# Mutating a nanobody against clostridial Veg protein

The surface of Veg protein covered by this nanobody is built mostly from β-strands and loops, with a little helix. It mixes exposed backbone and small polar side chains with hydrophobic patches and charged residues. The target comes from Clostridia, and the sequence used may represent one domain of it.

Target sequence: MKRNIGELNLVKEKISSLKGETVEMSINRGRKKIDNVSATVKDVYPSVFTVRIESARQPLQTFSYFDILCGNVKIQ

Starting nanobody: QVQLQESGGGLVQAGGSLRLSCVASGRSISSFIMVWFRQAPGKERKFVAAIQGGKTDYAESVKGRFTISRDNAKNTVHLQMNSLKPEDTAVYYCHSVDSRYNEQYWGKGTQVTVSS

Predicted starting complex, target first:
């Protein structure tokens, strides 16, 4: 519909290039809560990627590429 | 709030099969990312498989042997594990992500032991 496959593939390629690197992430948690965290990109799969956030109570977290595309998750 | 409960683990001989289930309570998981992870003794948790909106991902070590599926009517995700090998021995964890708020949930795990 409004998001095209080319934009999604560019996001996937950007995340894949960051595998093993530590980046700053902004994560929308809802209820007007936004977490700004340092995260290390761990695994990258076709539909999801995982990160490790040492400051989080649950350090291993999973995100979709749609979260990046729609702005719910930002890498800075 | 979401609570995840795994079941279906056990002891099985190499070449055998097991079907794991993860029942979610609290909220519908139809829009969630559902993931299986596993953890062998002394090792970190490792990705096994994921399902989101009908799309599936698999770790290379399980591709062709494991199948993730979801039954939204029962608020349940399954992992069908065929052709099991001793290296599949691990605690298997159900993991879910609320796609709306990126909230992460974990189950308590179920033990799978594959003997030769």
């Amino acid at each position: 519909m409004k998001r095209n496959i080319g934009e999604l593939n560019l996001v996937k390629e950007k995340i894949s290039s960051l595998k093993g690197e530590t980046v700053e992430m902004s994560i929308n948690r809802g209820r007007k809560k936004i977490d700004n965290v340092s995260a290390t990109v761990k695994d990258v799969y076709p539909s999801v990627f995982t990160v490790r956030i040492e400051s989080a109570r649950q350090p291993l977290q999973t995100f979709s590429y749609f979260d990046i595309l729609c702005g719910n998750v930002k890498i800075q | 709030q979401v609570q995840l409960q795994e079941s279906g683990g056990g002891l099985v001989q190499a070449g055998g099969s097991l079907r794991l289930s993860c029942v979610a309570s609290g909220r519908s998981i139809s829009s969630f990312i559902m993931v299986w992870f596993r953890q062998a003794p002394g090792k970190e948790r490792k990705f096994v498989a994921a399902i989101q909106g009908g799309k599936t991902d698999y770790a290379e070590s399980v591709k062709g042997r494991f199948t993730i599926s979801r039954d939204n009517a029962k608020n349940t995700v399954h992992l069908q594990m065929n052709s099991l090998k001793p290296e599949d021995t691990a605690v298997y964890y159900c993991h879910s992500v609320d796609s709306r708020y990126n909230e992460q949930y974990w189950g308590k795990g179920t033990q799978v032991t594959v003997s030769s």

Residues are numbered sequentially along each chain, not by an antibody scheme. In the starting model, the nanobody's CDR2 met the target loop from Tyr45 to Val48. CDR3 reached the target's Arg29 region and its strand from Leu60 to Phe63, with CDR1 and the framework adding hydrophobic contacts.

Every structure and every effect on binding described here was computed, not measured in an experiment. Each mutant was made from the running best and compared with it, and all mutations were in the nanobody.

## 1. Tyrosine 101 to phenylalanine

Changing tyrosine 101 to phenylalanine in CDR3 left predicted binding about the same. Both rings rested against the target's Arg29 and Gly30, suggesting that the tyrosine hydroxyl contributed little. The starting design remained the running best.

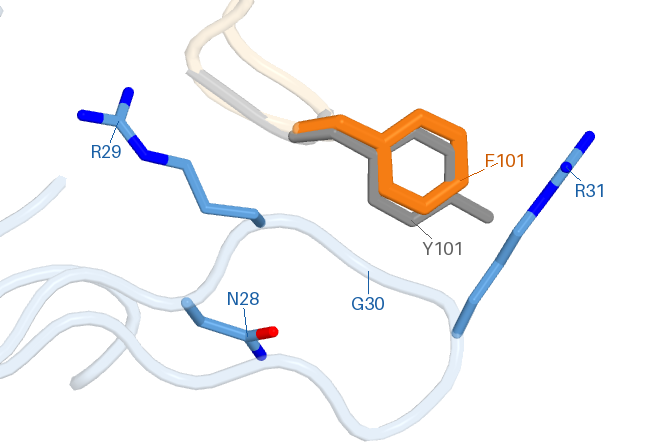
Tyrosine 101 to phenylalanine near the target's Asn28 to Arg31, with the old side chain gray, the new one orange and target residues blue. In every panel, a dashed line is a polar contact in that particular model; a bond that most other predictions lack is treated as absent in the text.

## 2. Aspartate 57 to tyrosine

With aspartate 57 to tyrosine in CDR2, the modelled interface deteriorated sharply. Asp57 had nestled against the target's Tyr45, Pro46 and Ser47, hydrogen bonding to the Ser47 side chain and the backbone of Ser47 and Val48. The mutant could not be placed reliably on the target. A bulky ring probably cannot reproduce the bonds of a compact carboxylate.

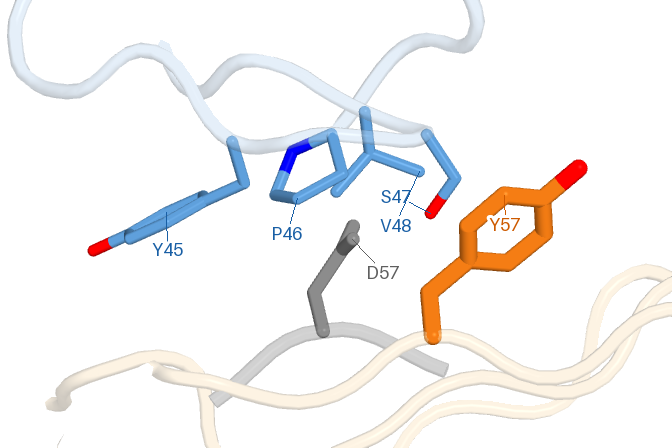
Aspartate 57 to tyrosine beside the target's Tyr45, Pro46, Ser47 and Val48.

## 3. Mutations at 57, 101 and 102

This mutant combined aspartate 57 to isoleucine, tyrosine 101 to tryptophan and asparagine 102 to valine. Predicted binding was far weaker, and no dependable binding arrangement emerged. Isoleucine lacks the polar side chain that held the target loop. In CDR3, Asn102 had touched the target's Ile27 and Phe63 and bonded through its backbone to Arg29. The blame cannot be divided among the mutations.

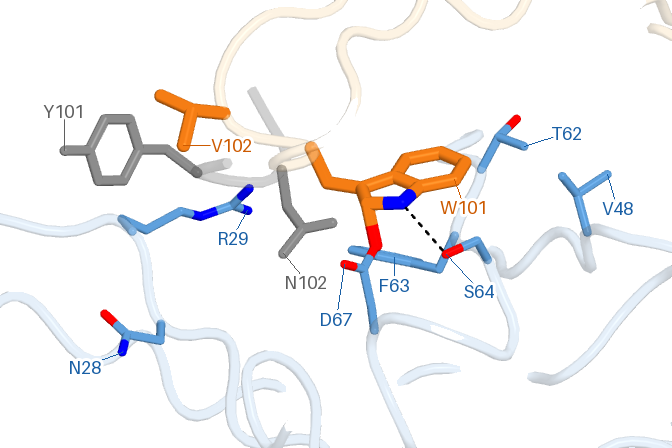
Tyrosine 101 to tryptophan and asparagine 102 to valine, with target residues including Asn28, Arg29, Phe63 and Asp67.

## 4. Mutations at 57, 97 and 101

Aspartate 57 to leucine, valine 97 to leucine and tyrosine 101 to tryptophan together lowered predicted affinity greatly. The position of the nanobody was again uncertain. Leucine is close to aspartate in shape but offers no side-chain hydrogen bonds. The larger CDR3 residues might also have crowded the target, where Val97 had met Thr62 and Tyr101 had met Arg29 and Gly30.

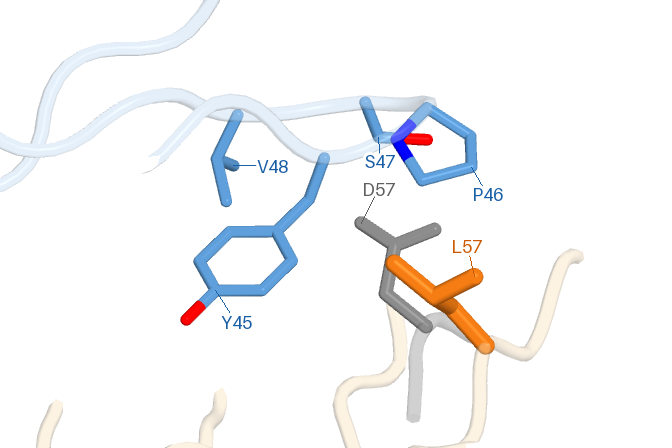
Aspartate 57 to leucine with the target loop from Tyr45 to Val48.

## 5. Isoleucine 33 to threonine

In CDR1, isoleucine 33 to threonine was predicted to diminish binding. Ile33 had leaned on the target's Val48 and Ser64, whereas threonine only grazed Val48. The smaller, more polar residue probably left this space underfilled.

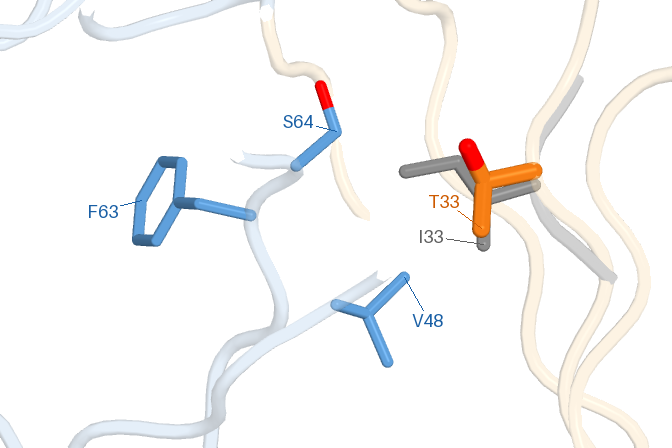
Isoleucine 33 to threonine near the target's Val48, Phe63 and Ser64.

## 6. Aspartate 57 to asparagine

Predicted affinity decreased with aspartate 57 to asparagine. The amide kept the hydrogen bonds to the target's Ser47 but lost the one to the Val48 backbone. New contacts elsewhere, from the nanobody's Val35 to target Thr62 and from its Gln52 to target Ser47 and Ser64, did not compensate. Aspartate accepts hydrogen bonds through both oxygens, while asparagine trades one for a donor group, which may suit this loop less well.

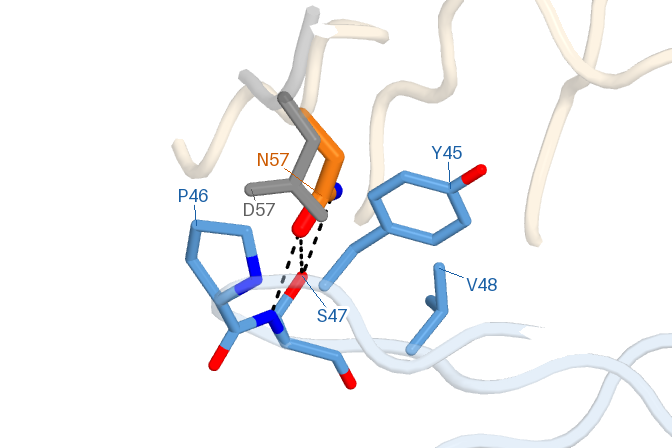
Aspartate 57 to asparagine alongside the target's Tyr45 to Val48.

## 7. Aspartate 57 to glycine

Aspartate 57 to glycine made predicted binding much weaker, and the model gave no trustworthy placement. Glycine adds no bulk, so crowding cannot be the whole problem at this position. Losing the side chain's hold on the target loop is the likelier cause, perhaps with added flexibility in CDR2.

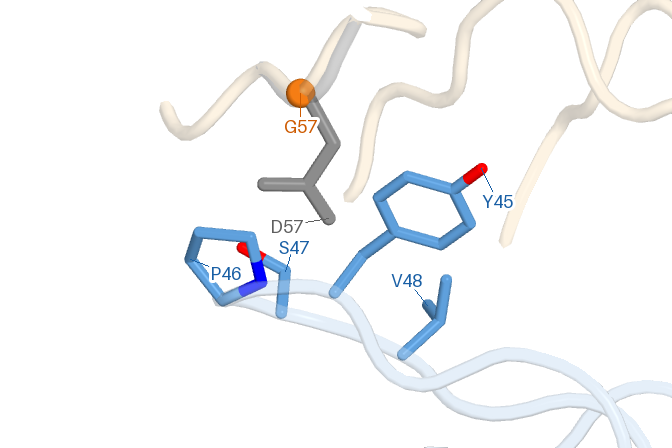
Aspartate 57 to glycine, overlaid on the earlier design's pose, with the target's Tyr45 to Val48.

## 8. Valine 97 to serine

The modelled interface improved with valine 97 to serine in CDR3. Valine had simply rested against the target's Thr62. Serine kept that contact and added a hydrogen bond to the Thr62 backbone, while the nanobody's Ile33 gained contact with target Thr62 and Phe63. A small hydroxyl side chain seems suited to the exposed backbone of this strand. The mutant became the running best.

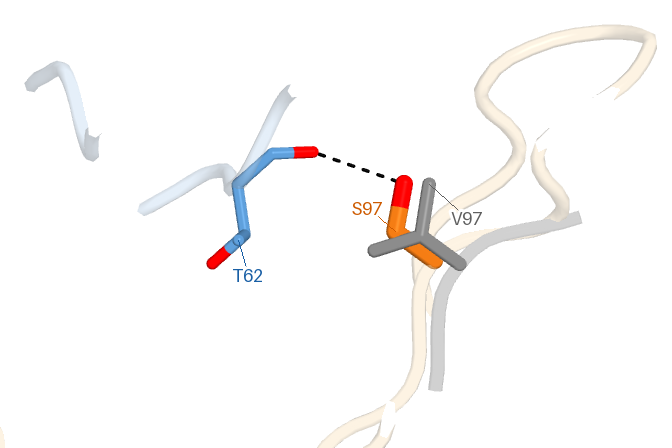
Valine 97 to serine next to the target's Thr62.

## 9. Tyrosine 58 to phenylalanine

Tyrosine 58 to phenylalanine in CDR2 had no clear effect on predicted affinity. Either ring only brushed the target's Tyr45, so the hydroxyl apparently had little to do at the interface. The mutation was not kept.

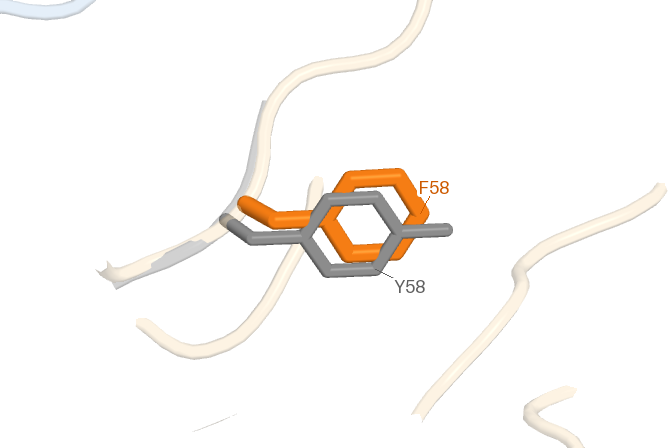
Tyrosine 58 to phenylalanine, with no target residue close enough to be drawn.

## 10. Mutations at 55, 100 and 101

Lysine 55 to isoleucine, arginine 100 to isoleucine and tyrosine 101 to phenylalanine were together predicted to diminish binding. Position 55 stayed marginal to the target's Ser47, and Phe101 kept the tyrosine's contacts. However, the backbone hydrogen bond from Arg100 to target Asn72 disappeared, as did the bond from the nanobody's Asp57 to the target's Val48 backbone. Since Phe101 had been neutral alone, suspicion falls on the isoleucines, though neither was tested separately.

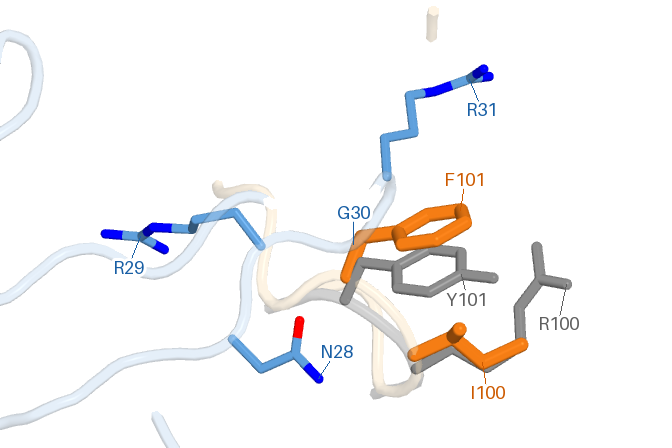
Arginine 100 to isoleucine and tyrosine 101 to phenylalanine near the target's Asn28 to Arg31.

## 11. Glutamine 52 to valine

Predicted binding was stronger with glutamine 52 to valine in CDR2. Glutamine had only skimmed the target's Ser47, Val48 and Ser64, and valine stayed in light contact with Ser47 and Val48. The nanobody's Ala50 now met target Val48, while its Ser97 lost close packing with Thr62 but kept the hydrogen bond. A shorter side chain may have let CDR2 settle closer, although the contacts explain the gain only partly. This became the running best.

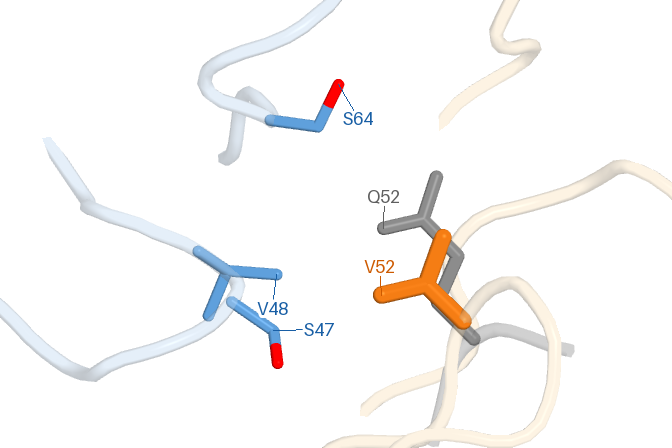
Glutamine 52 to valine with the target's Ser47, Val48 and Ser64.

## 12. Tyrosine 101 to glutamate

Tyrosine 101 to glutamate left the modelled interface about as good as before. Glutamate stayed against the target's Arg29 but lost Gly30, and no salt bridge appeared despite the opposite charges. An aromatic ring seemed dispensable here, but the running best kept its tyrosine.

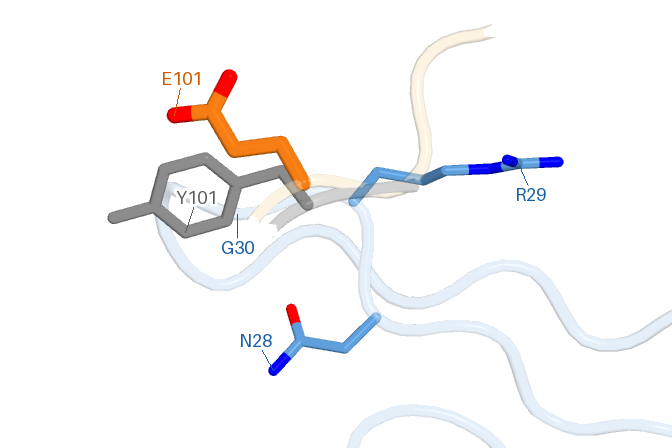
Tyrosine 101 to glutamate beside the target's Asn28, Arg29 and Gly30.

## 13. Mutations at 58, 59 and 103

With tyrosine 58 to phenylalanine, alanine 59 to valine and glutamate 103 to tyrosine, predicted affinity increased. Positions 58 and 59 remained at the fringe of the target's Tyr45. In CDR3, Glu103 had formed a salt bridge with target Arg31 in the starting design, but by now merely grazed Arg29. Tyr103 lay against Arg29 and hydrogen bonded to its backbone.

Nearby, the nanobody's Tyr101 gained contact with target Asn28 and a backbone bond to Arg29, and its Asn102 bonded to target Asp67. Tyr103 is a plausible driver, since tyrosine offers both a flat surface and a hydroxyl, but its effect was not isolated. All three mutations entered the running best.

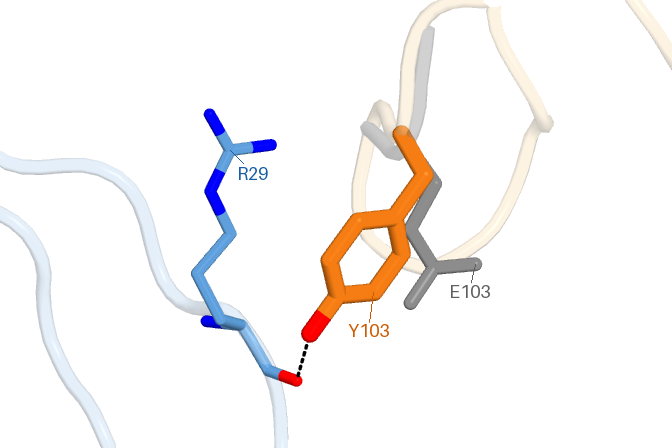
Glutamate 103 to tyrosine next to the target's Arg29.

## 14. Isoleucine 33 to alanine

The modelled interface deteriorated with isoleucine 33 to alanine. Ile33 had spanned the target's Thr62, Phe63 and Ser64, while alanine scarcely reached Val48. The nanobody's Val35 also lost target Thr62, and a new contact between its Val52 and target Ser47 was not enough. As with threonine, the likely problem was lost hydrophobic bulk.

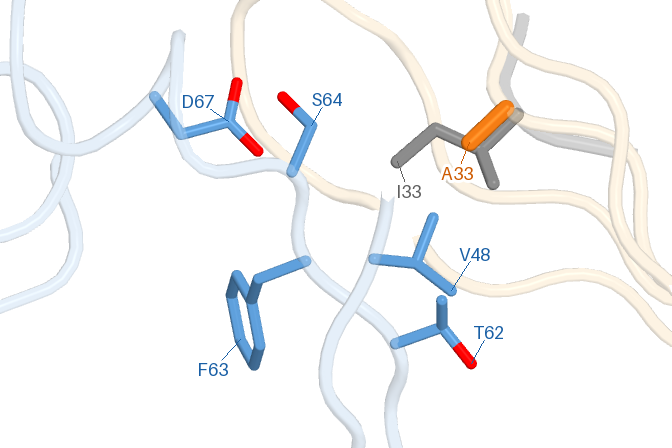
Isoleucine 33 to alanine among the target's Val48, Thr62, Phe63, Ser64 and Asp67.

## 15. Mutations at 57, 97 and 99

Combining aspartate 57 to threonine, serine 97 to asparagine and serine 99 to leucine made predicted binding far weaker. Thr57 still bonded to the target's Ser47 side chain but no longer to the loop's backbone. Asn97 preserved the bond to target Thr62, and Leu99 made only glancing contact with Ser64 and Asp67.

Elsewhere, the nanobody's Ile33 lost target Thr62, Tyr101 lost Asn28, and Tyr103 lost its bond to Arg29. Earlier results make position 57 a suspect, but the damage was widespread.

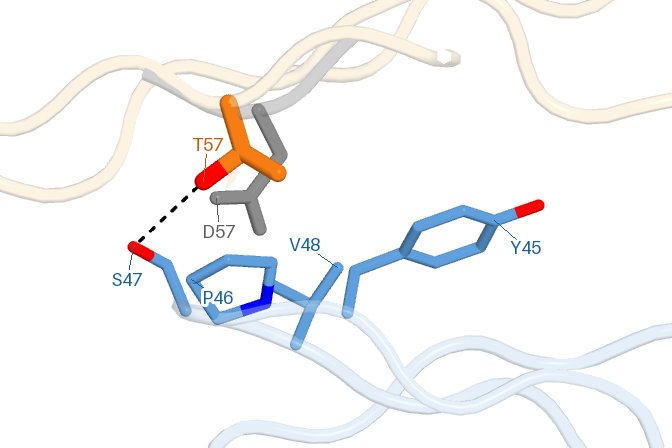
Aspartate 57 to threonine with the target's Tyr45 to Val48.

## 16. Tyrosine 101 to phenylalanine

On the updated running best, tyrosine 101 to phenylalanine left predicted affinity essentially unchanged. Phenylalanine matched the contacts with the target's Asn28, Arg29 and Gly30. It also kept the hydrogen bond to Arg29, which came from the nanobody's backbone and needed no hydroxyl. Tyrosine stayed.

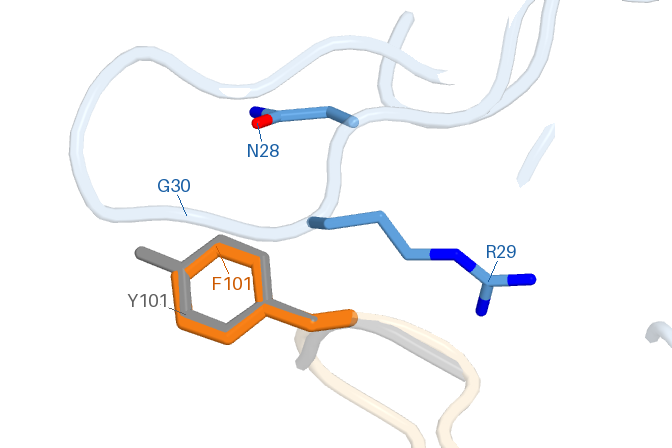
Tyrosine 101 to phenylalanine against the target's Asn28, Arg29 and Gly30.

## 17. Mutations at 55, 57 and 103

Lysine 55 to glycine, aspartate 57 to serine and tyrosine 103 to arginine were together predicted to diminish binding greatly. Position 55 remained peripheral. Ser57 bonded to the target's Ser47 but lost the Val48 bond and the packing along the loop. Arg103 gave up the tyrosine's hold on target Arg29 and brought a positive charge near Arg31, probably causing repulsion.

The nanobody also lost the bonds from Tyr101 to target Arg29 and from Asn102 to target Asp67, along with the contact between its Trp106 and target Gln58.

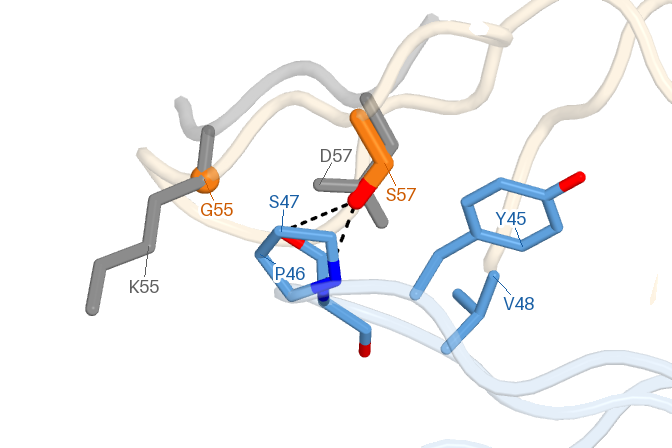
Lysine 55 to glycine and aspartate 57 to serine near the target's Tyr45 to Val48.

## 18. Glutamine 104 to histidine

Glutamine 104 to histidine in CDR3 weakened predicted binding. Glutamine had lain along the target's Gln61 and hydrogen bonded to the Thr62 backbone. Histidine instead touched target Gln58 and Gln61, bonding to the backbone of the former and the side chain of the latter. The lost bond to Thr62 appears to have been worth more than these replacements.

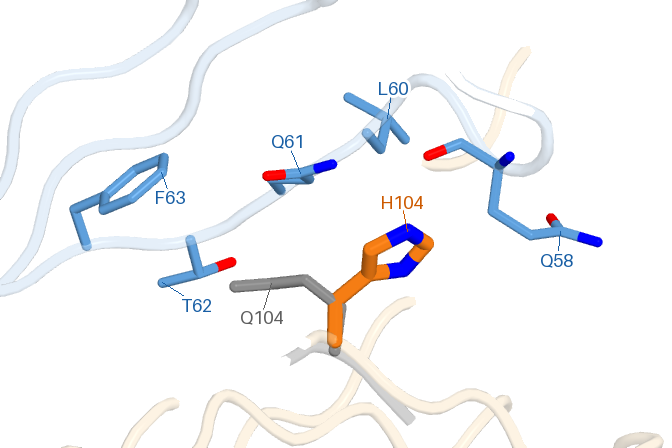
Glutamine 104 to histidine with the target's Gln58 and Leu60 to Phe63.

## 19. Aspartate 57 to serine

With aspartate 57 to serine alone, predicted affinity decreased. Serine kept contact with the target's Tyr45 and the bonds to Ser47, but lost Pro46 and the Val48 backbone bond, probably because it is too short. The nanobody's Val52 gained contact with target Ser47 without making up the difference. The decline was smaller than in mutant 17, suggesting that the other mutations there had added to the harm.

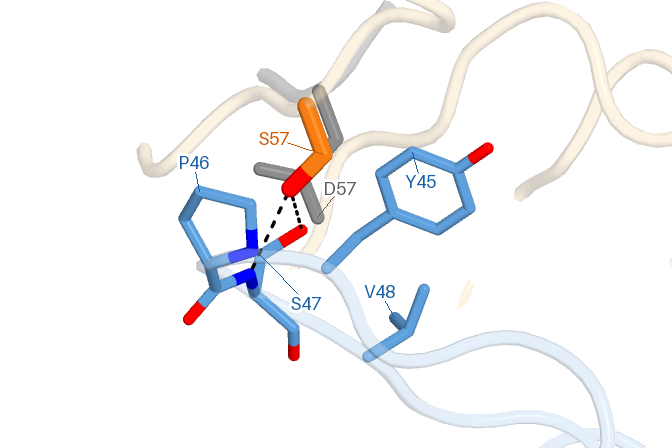
Aspartate 57 to serine beside the target's Tyr45, Pro46, Ser47 and Val48.

## What this target wants from a binder

The best design overall was mutant 13, with a confidently modelled interface and far stronger predicted binding than the start. It carried glutamine 52 to valine, tyrosine 58 to phenylalanine, alanine 59 to valine, valine 97 to serine and glutamate 103 to tyrosine.

Final nanobody: QVQLQESGGGLVQAGGSLRLSCVASGRSISSFIMVWFRQAPGKERKFVAAIVGGKTDFVESVKGRFTISRDNAKNTVHLQMNSLKPEDTAVYYCHSSDSRYNYQYWGKGTQVTVSS

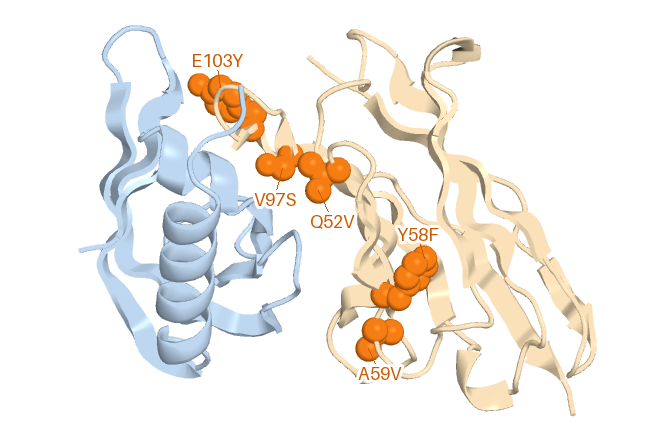
The whole final complex, with the target pale blue, the nanobody pale orange and side chains that differ from the start as orange spheres.

At the target's Tyr45 to Val48 loop, the predictions favor aspartate at nanobody position 57, where it can bond to both Ser47 and the Val48 backbone. Every mutant that replaced it fared worse. Nearby, they favor a compact valine over glutamine at position 52.

Along the target strand around Thr62, they favor hydrogen bonds to the backbone from the nanobody's Ser97 and Gln104, beside a hydrophobic residue with the bulk of Ile33. The nanobody's His95 also bonded to Thr62, and its framework residues Phe37, Phe47 and Trp106 covered target Leu60, Tyr45 and Val48, though these positions were never varied.

Around the target's Arg29, the favored design used Tyr103 for packing and hydrogen bonding, supported by backbone bonds from nanobody positions 100 to 102 and a bond from Asn102 to target Asp67. Position 101 tolerated phenylalanine or glutamate, and position 58 did not need its hydroxyl.

The predictions argue against replacing the nanobody's Asp57, shrinking its Ile33 or giving up backbone bonds to target Thr62. More tentatively, they also discourage a positive charge near the target's Arg31.